Scientist: The target is a DUF3883 domain-containing protein from Limosilactobacillus reuteri, possibly just one domain of it: MTGLQGEHFVMKYERNQLKGYKKLQHKIEQVSVTKGDGLGFDVLSFNTDGSEKHIEVKTTTDKKNTPFHISQNELLYSKEESSSYWLYRVYDLNGDPKIKKYHGNLENYFSFTPTSYISSEKETR

The starting design is a 72-residue minibinder: DEELDKILLKLISIYNNAIDDAATDIDLLEDAKESGSMPKKEAEYLISEYKSLKSSLESVEKALKSAYKANQ

Folding the sequences together gives this model.
């Protein structure tokens, strides 16, 4: 619920940012809904030159610096697609929601603490 | 004309991204000041300089948007 509400807020924000650029505005897409979670970002938007913005949305009802979860695949995506990748932190969601934006490789902005592990059975000999 | 439009749209994109980057840097500096990880006077100086930069970038973006609209 919170995540989808944040994505909706970002969709509205991005449509407003491209007011006056209708060709691009109409192409904005909530890809987390239309194409699923496998792409590594939630919202497809555009710069005015037509280049793509690949926006990951992390939402909280709390303060802007509230920790958030990110997968290794999402972090890797921010590194490999750094020119197009954006993280939008939507915060104070139930009050006066705002967006804090980060462009490119997330390692430039955050410290990461591992919280889960992928396990596999050891190879037999 | 189409070539002028392409140039204006590219420049608008560049300035918009620079404005967003400056806003992020200001916010990181505000956090550093609040946490005490940077001396308060140094943080205040840099925040002031980055806010001035952001304002200048916004003025240019506004002029570019006006030129684009006028060329439509």
């Amino acid at each position: 619920m919170t995540g989808l509400q944040g994505e909706h807020f970002v969709m509205k924000y991005e449509r407003n940012q491209l007011k006056g650029y209708k060709k691009l505005q109409h192409k904005i897409e909530q890809v987390s809904v239309t194409k699923g979670d496998g792409l590594g970002f939630d919202v497809l938007s555009f710069n005015t030159d037509g280049s793509e913005k690949h926006i990951e949305v992390k939402t909280t009802t709390d303060k802007k610096n509230t920790p958030f979860h990110i997968s290794q695949n999402e972090l890797l995506y921010s590194k490999e697609e750094s020119s197009s990748y954006w993280l939008y932190r939507v915060y104070d969601l139930n009050g006066d929601p705002k967006i804090k934006k980060y462009h490119g490789n997330l390692e430039n902005y955050f410290s990461f603490t591992p919280t889960s592990y992928i396990s596999s059975e050891k190879e037999t000999r | 004309d189409e070539e002028l439009d392409k140039i204006l749209l590219k420049l608008i994109s560049i300035y918009n991204n620079a404005i967003d980057d400056a806003a992020t840097d200001i916010d990181l500096l505000e956090d550093a000041k609040e946490s005490g990880s940077m001396p308060k006077k140094e943080a205040e100086y840099l925040i002031s300089e980055y806010k001035s930069l952001k304002s200048s970038l916004e003025s240019v973006e506004k002029a570019l948007k006006s030129a684009y609209k006028a060329n439509q």

Where do they meet?

Colleague: The binder's first helix lies across target strand residues Trp86 and Lys100 to His103. Target loops flank them, with Tyr21, Thr48 and Asp49 at one end and Lys64 and Asn65 at the other. The second helix also reaches target Tyr21. All structures and binding effects here are computer predictions, not laboratory measurements.

Scientist: Binder Leu28, in the first helix, rests against target Tyr109. What does p.Leu28Asp do?

Colleague: It is about level with the start by the score, and is not kept. Asp28 forms a salt bridge with target Lys100, but binder Asp31 loses its bonds to target Lys100 and Asn65. The gain and losses probably cancel.

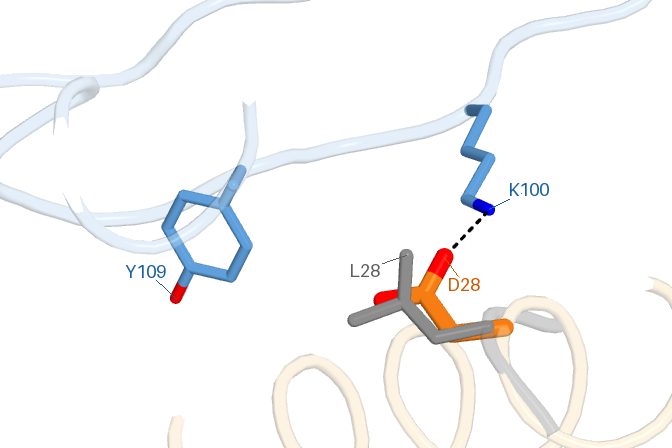
Replacement p.Leu28Asp near target Lys100 and Tyr109, with the old side chain gray, the new one orange and target residues blue. Only one of the repeated predictions is pictured each time, with dashes for its possible hydrogen bonds; the description keeps to bonds found in a majority of the models.

Scientist: Its neighbor Asp27 lies against target Lys100. What about p.Asp27Ser?

Colleague: This variant is superior by the score and becomes the running best. Serine still touches Lys100, so the contacts don't explain the gain. A small neutral residue may ease crowding among the binder's acidic side chains.

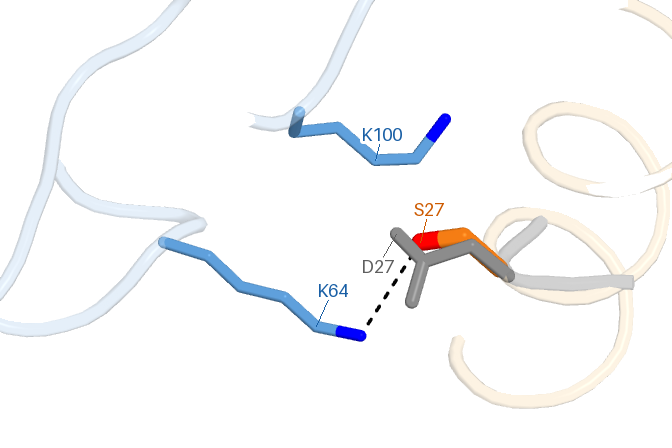
Replacement p.Asp27Ser beside target Lys64 and Lys100.

Scientist: Earlier in that helix, Lys10 makes a salt bridge with target Asp49. How does p.Lys10Asn fare?

Colleague: By the score it is far inferior to the running best, and no reliable binding pose emerges. Asparagine is shorter and uncharged, so losing the salt bridge is a likely cause.

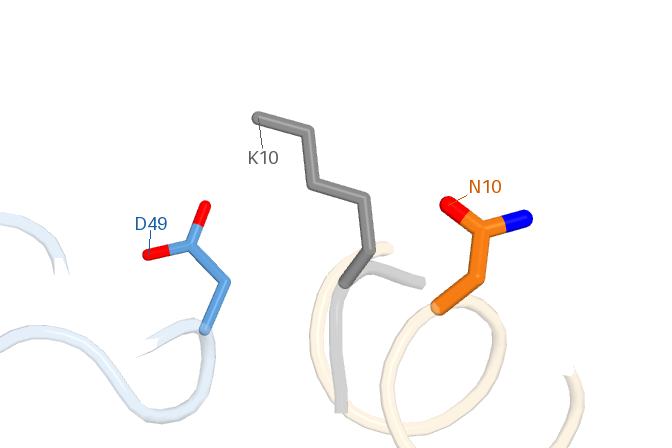
Replacement p.Lys10Asn beside target Asp49.

Scientist: In the running best, Asp31 hydrogen-bonds to target Asn65. And with p.Asp31Gln?

Colleague: The variant is far inferior by the score, with its placement uncertain. Glutamine can hydrogen-bond, but its extra length and lack of charge may suit this lysine-rich corner poorly.

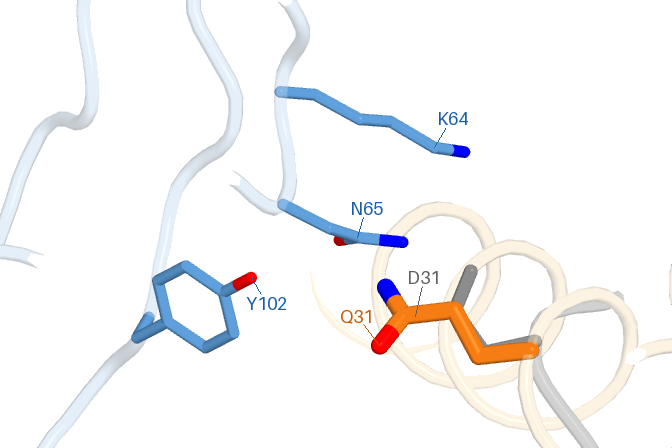
Replacement p.Asp31Gln, overlaid on the earlier pose, near target Lys64, Asn65 and Tyr102.

Scientist: Mid-helix, Thr24 hydrogen-bonds to the backbone of target Lys101 and touches Tyr102 and Tyr109. What comes of p.Thr24Val?

Colleague: A far inferior result by the score, without a dependable pose. Valine has nearly threonine's shape but a methyl in place of the hydroxyl, which suggests that the hydrogen bond matters.

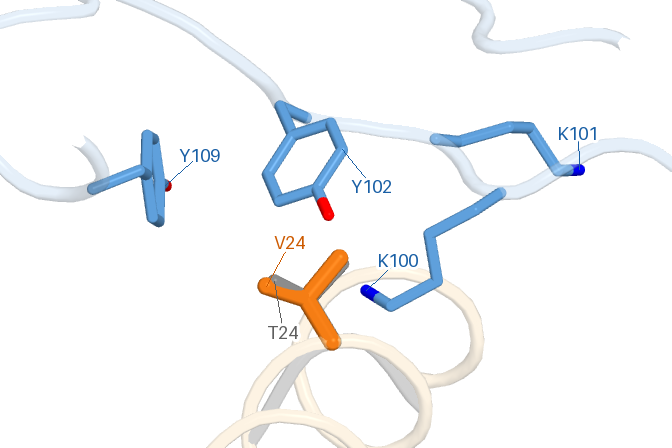
Replacement p.Thr24Val, overlaid on the earlier pose, near target Lys101, Tyr102 and Tyr109.

Scientist: Suppose p.Lys10Arg and p.Asp31Glu come together, at the contacts with target Asp49 and Asn65?

Colleague: The pair is far inferior by the score, and the model cannot place the binder convincingly. Both charges are preserved, so reach or shape probably matters at one position at least, though we can't tell which.

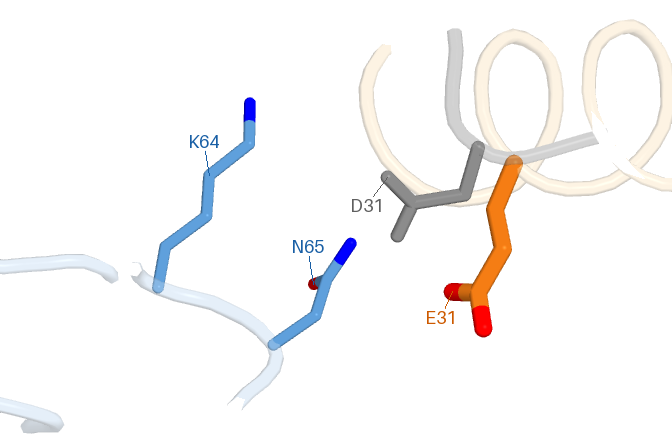
Replacement p.Asp31Glu beside target Lys64 and Asn65.

Scientist: Binder Leu9 nestles against target Tyr21 and Thr48, with a backbone hydrogen bond to Thr48. What if p.Leu9Met accompanies p.Asp31Ser, at the Asn65 contact?

Colleague: By the score, that is far inferior, and the pose is doubtful. Flexible methionine may fit less snugly, and serine removes a charge, but their effects can't be separated.

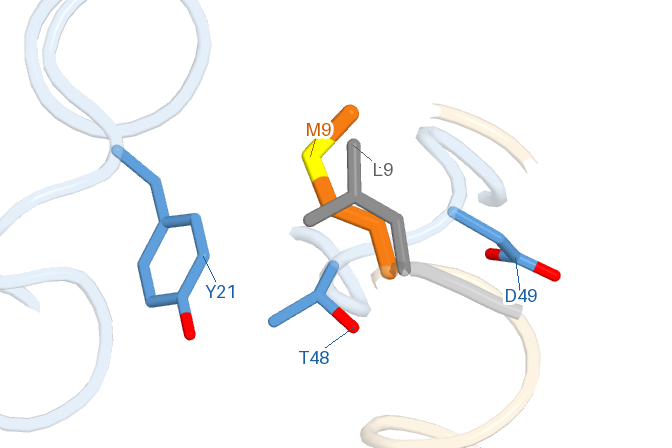
Replacement p.Leu9Met, overlaid on the earlier pose, near target Tyr21, Thr48 and Asp49.

Scientist: Back at Thr24, which bonds to the backbone of target Lys101, what does p.Thr24Asp give?

Colleague: A variant far inferior by the score, with no trustworthy pose. Polarity alone seems insufficient. Like valine, charged aspartate lacks a hydroxyl to donate a hydrogen bond, and it would be costly to bury against the strand.

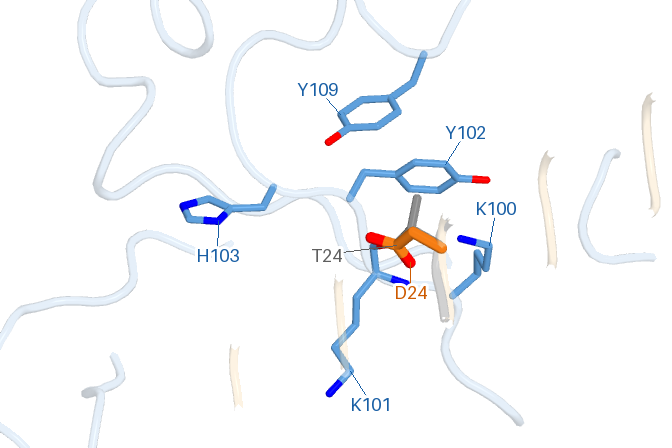
Replacement p.Thr24Asp, overlaid on the earlier pose, near target Lys100 to His103 and Tyr109.

Scientist: Binder Ser27 touches target Lys100, and Tyr68, in the second helix, leans on target Tyr21. How about p.Ser27Trp with p.Tyr68Ser?

Colleague: Together they are far inferior by the score, leaving the binder's position unresolved. Tryptophan may crowd the lysine, while serine gives up an aromatic contact. Either could be responsible.

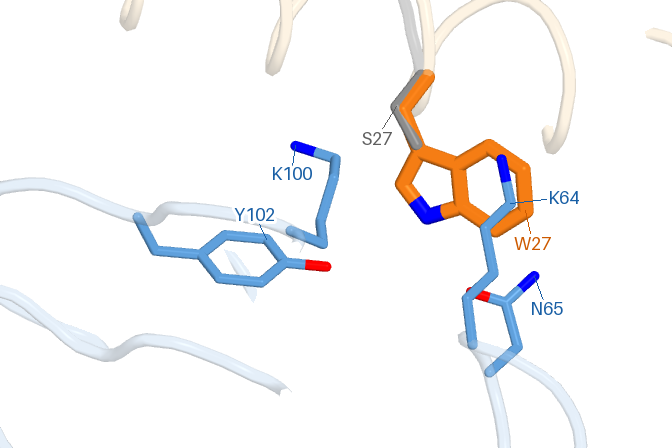
Replacement p.Ser27Trp, overlaid on the earlier pose, near target Lys64, Asn65, Lys100 and Tyr102.

Scientist: And p.Ser27Tyr alone, at that same Lys100 contact?

Colleague: It too is far inferior by the score and lacks a credible pose. With this replacement isolated, the likely reading is that position 27 has little room for a large ring.

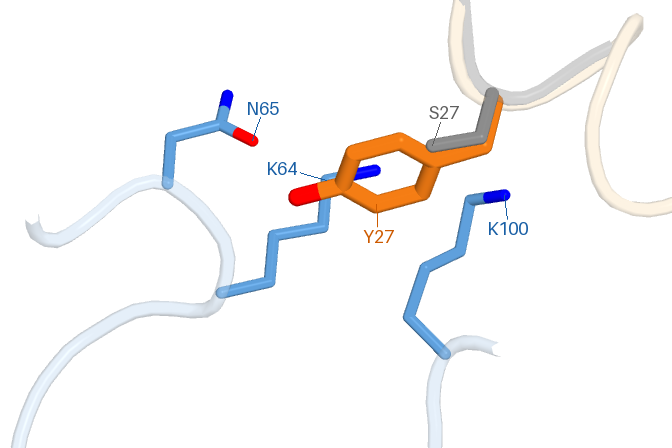
Replacement p.Ser27Tyr, overlaid on the earlier pose, near target Lys64, Asn65 and Lys100.

Scientist: One helical turn along, Glu30 has a salt bridge with target Lys64. What happens with p.Glu30Phe?

Colleague: By the score the variant is far inferior, and no clear binding arrangement appears. Phenylalanine cannot form that bridge and would put a greasy ring in charged surroundings, a probable mismatch.

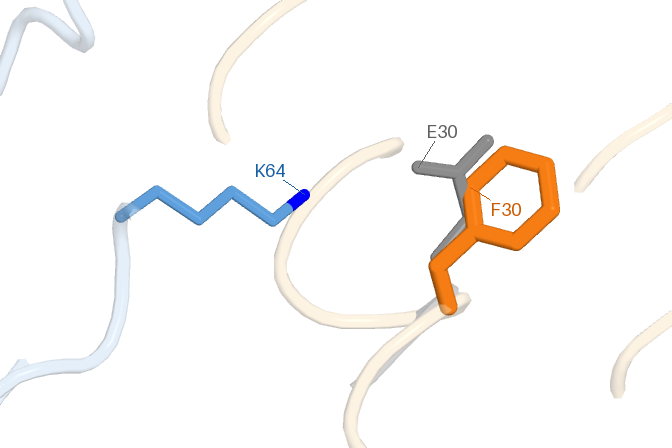
Replacement p.Glu30Phe, overlaid on the earlier pose, beside target Lys64.

Scientist: Binder Lys65, in the second helix, only grazes target Tyr21. What about p.Lys65Pro?

Colleague: That is far inferior by the score, with an unreliable pose. So faint a contact hardly explains it. Proline lacks the backbone hydrogen that helices rely on, so it probably distorts the binder itself.

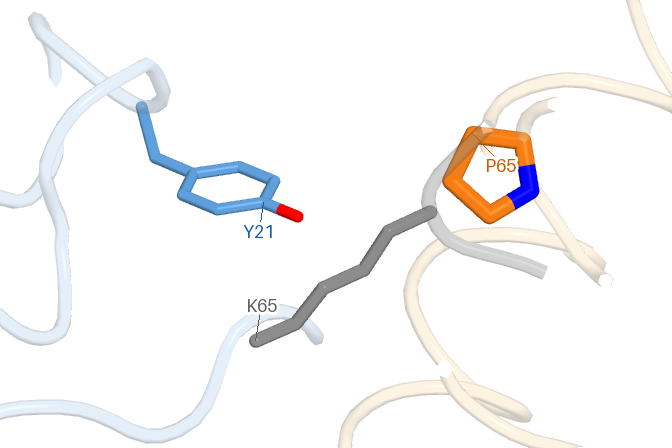
Replacement p.Lys65Pro, overlaid on the earlier pose, near target Tyr21.

Scientist: How does p.Lys10Gln do in place of the lysine that pairs with target Asp49?

Colleague: It is inferior by the score, though less severely than asparagine. Gln10 just brushes Asp49, while binder Asp31 gains a salt bridge with target Lys64. Both neutral amides fall short, which suggests that position 10 needs its positive charge.

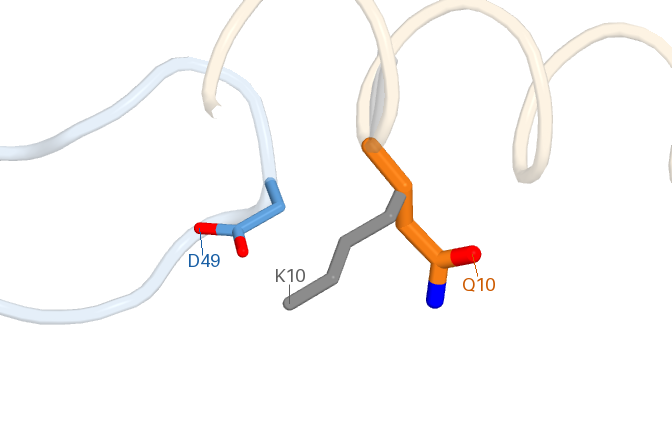
Replacement p.Lys10Gln beside target Asp49.

Scientist: In the first helix, Asn16 and Asp21 make only glancing contact with target Gln17 and His103, respectively. What do p.Asn16Ala and p.Asp21Phe do together?

Colleague: This variant is inferior by the score. Ala16 has no consistent target partner, while Phe21 settles against His103. That added packing doesn't explain the decline, and neither replacement can be singled out.

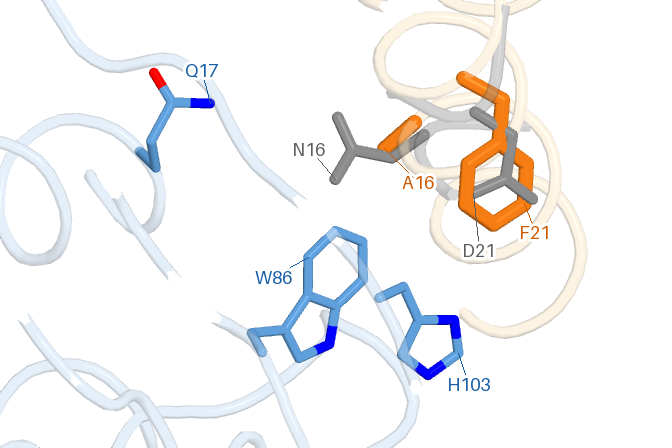
Replacements p.Asp21Phe and p.Asn16Ala near target Gln17, Trp86 and His103.

Scientist: Binder Ser13 has a backbone hydrogen bond with target Thr48 and sits against Asp49. What of p.Ser13Tyr?

Colleague: Far inferior by the score, with no convincing pose. The helix runs close to the target loop here, and a bulky ring would probably force them apart.

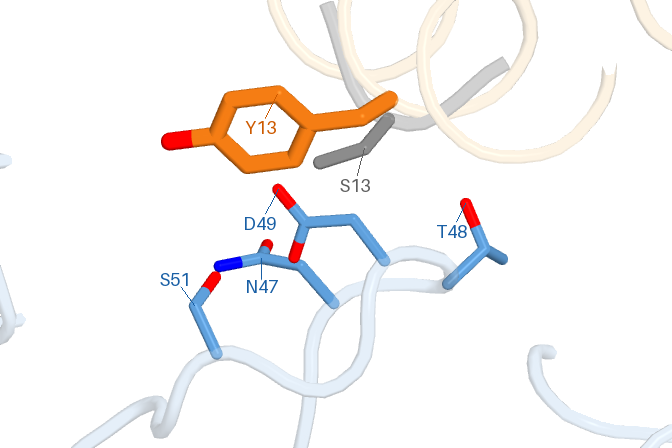
Replacement p.Ser13Tyr near target Asn47, Thr48, Asp49 and Ser51.

Scientist: Take p.Asp31Asn, at the hydrogen bond to target Asn65. How does it compare?

Colleague: It is far inferior by the score, and its placement is uncertain. Asparagine is nearly aspartate's size, so this points to the negative charge near the target's lysines, consistent with the glutamine result.

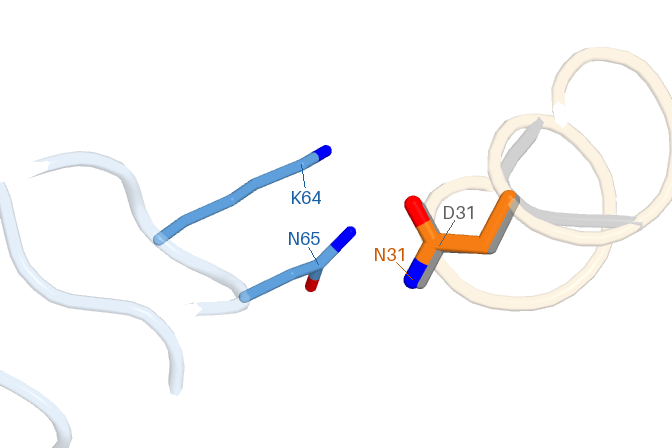
Replacement p.Asp31Asn, overlaid on the earlier pose, beside target Lys64 and Asn65.

Scientist: Leu28 still rests on target Tyr109. What does p.Leu28Asn do?

Colleague: By the score it is superior, and it becomes the running best, with Ser27 retained. Asn28 hydrogen-bonds to target Lys100, and binder Asp31 gains a salt bridge with target Lys64, although binder Thr24 loses touch with Tyr109. A neutral amide may engage Lys100 without competing with Asp31, as aspartate seemed to. That earlier variant still had Asp27, however, so the comparison is imperfect.

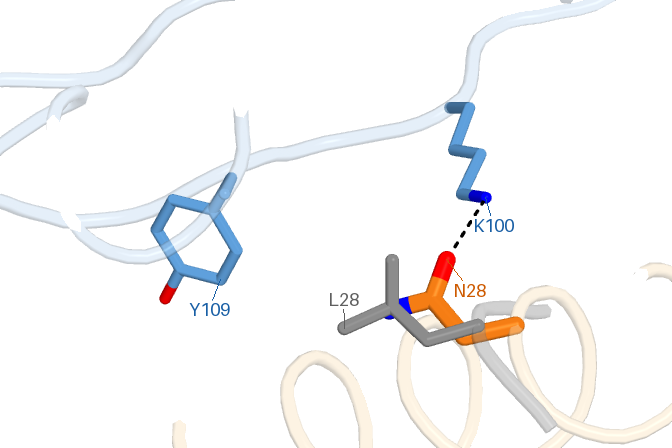
Replacement p.Leu28Asn near target Lys100 and Tyr109.

Scientist: What about p.Asn16Ser with p.Asp21Tyr, where the old residues skim target Gln17 and His103?

Colleague: The pair is superior by the score and is carried forward. Ser16 has no lasting target contact. The binder's new Tyr21 lies against target Trp86 and His103 and hydrogen-bonds to His103. Its hydroxyl could explain the contrast with phenylalanine, but positions 16 and 28 also differ between those variants, so the credit remains uncertain.

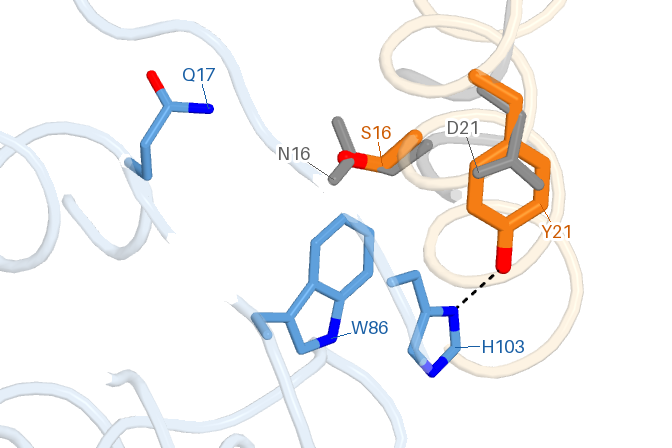
Replacements p.Asp21Tyr and p.Asn16Ser near target Gln17, Trp86 and His103.

Scientist: Which design is best overall?

Colleague: That one, combining p.Asn16Ser, p.Asp21Tyr, p.Asp27Ser and p.Leu28Asn. It is far superior to the start by the score, and its predicted interface is confident.

Its sequence is: DEELDKILLKLISIYSNAIDYAATDISNLEDAKESGSMPKKEAEYLISEYKSLKSSLESVEKALKSAYKANQ

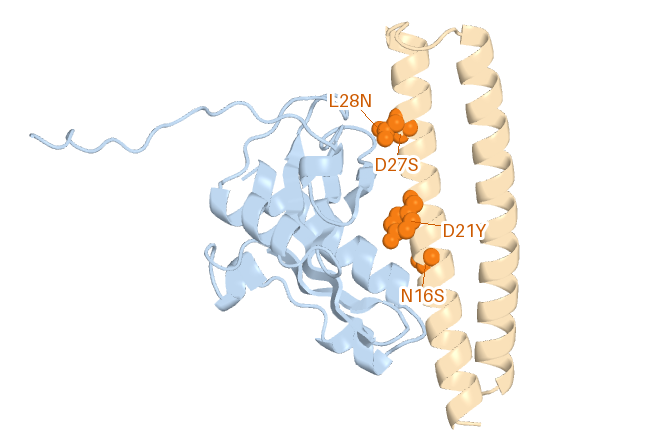
The whole final complex, with the target pale blue, the binder pale orange and side chains that differ from the start as orange spheres.

Scientist: So what does this target want from a binder?

Colleague: The predictions favor a helix with charged anchors at both ends of the site: Lys10 for target Asp49, and Asp31 for target Lys64, Lys100 and Asn65. Between them, they favor Thr24's hydroxyl against the target backbone and a small residue at position 13. Neutral, polar Ser27 and Asn28 suit target Lys100, with both hydrogen-bonding to it in the final model.

The best design also has Tyr21 against target Trp86 and His103, although that replacement never appears alone. Binder Asp20 forms a salt bridge with target Lys101, while binder Leu9, Ile12 and Tyr68 supply packing around target Thr48 and Tyr21. None of these four is varied on its own.

The predictions disfavor neutralizing either anchor, losing the hydroxyl at 24, placing large rings at 13, 27 or 30, and putting proline in the second helix.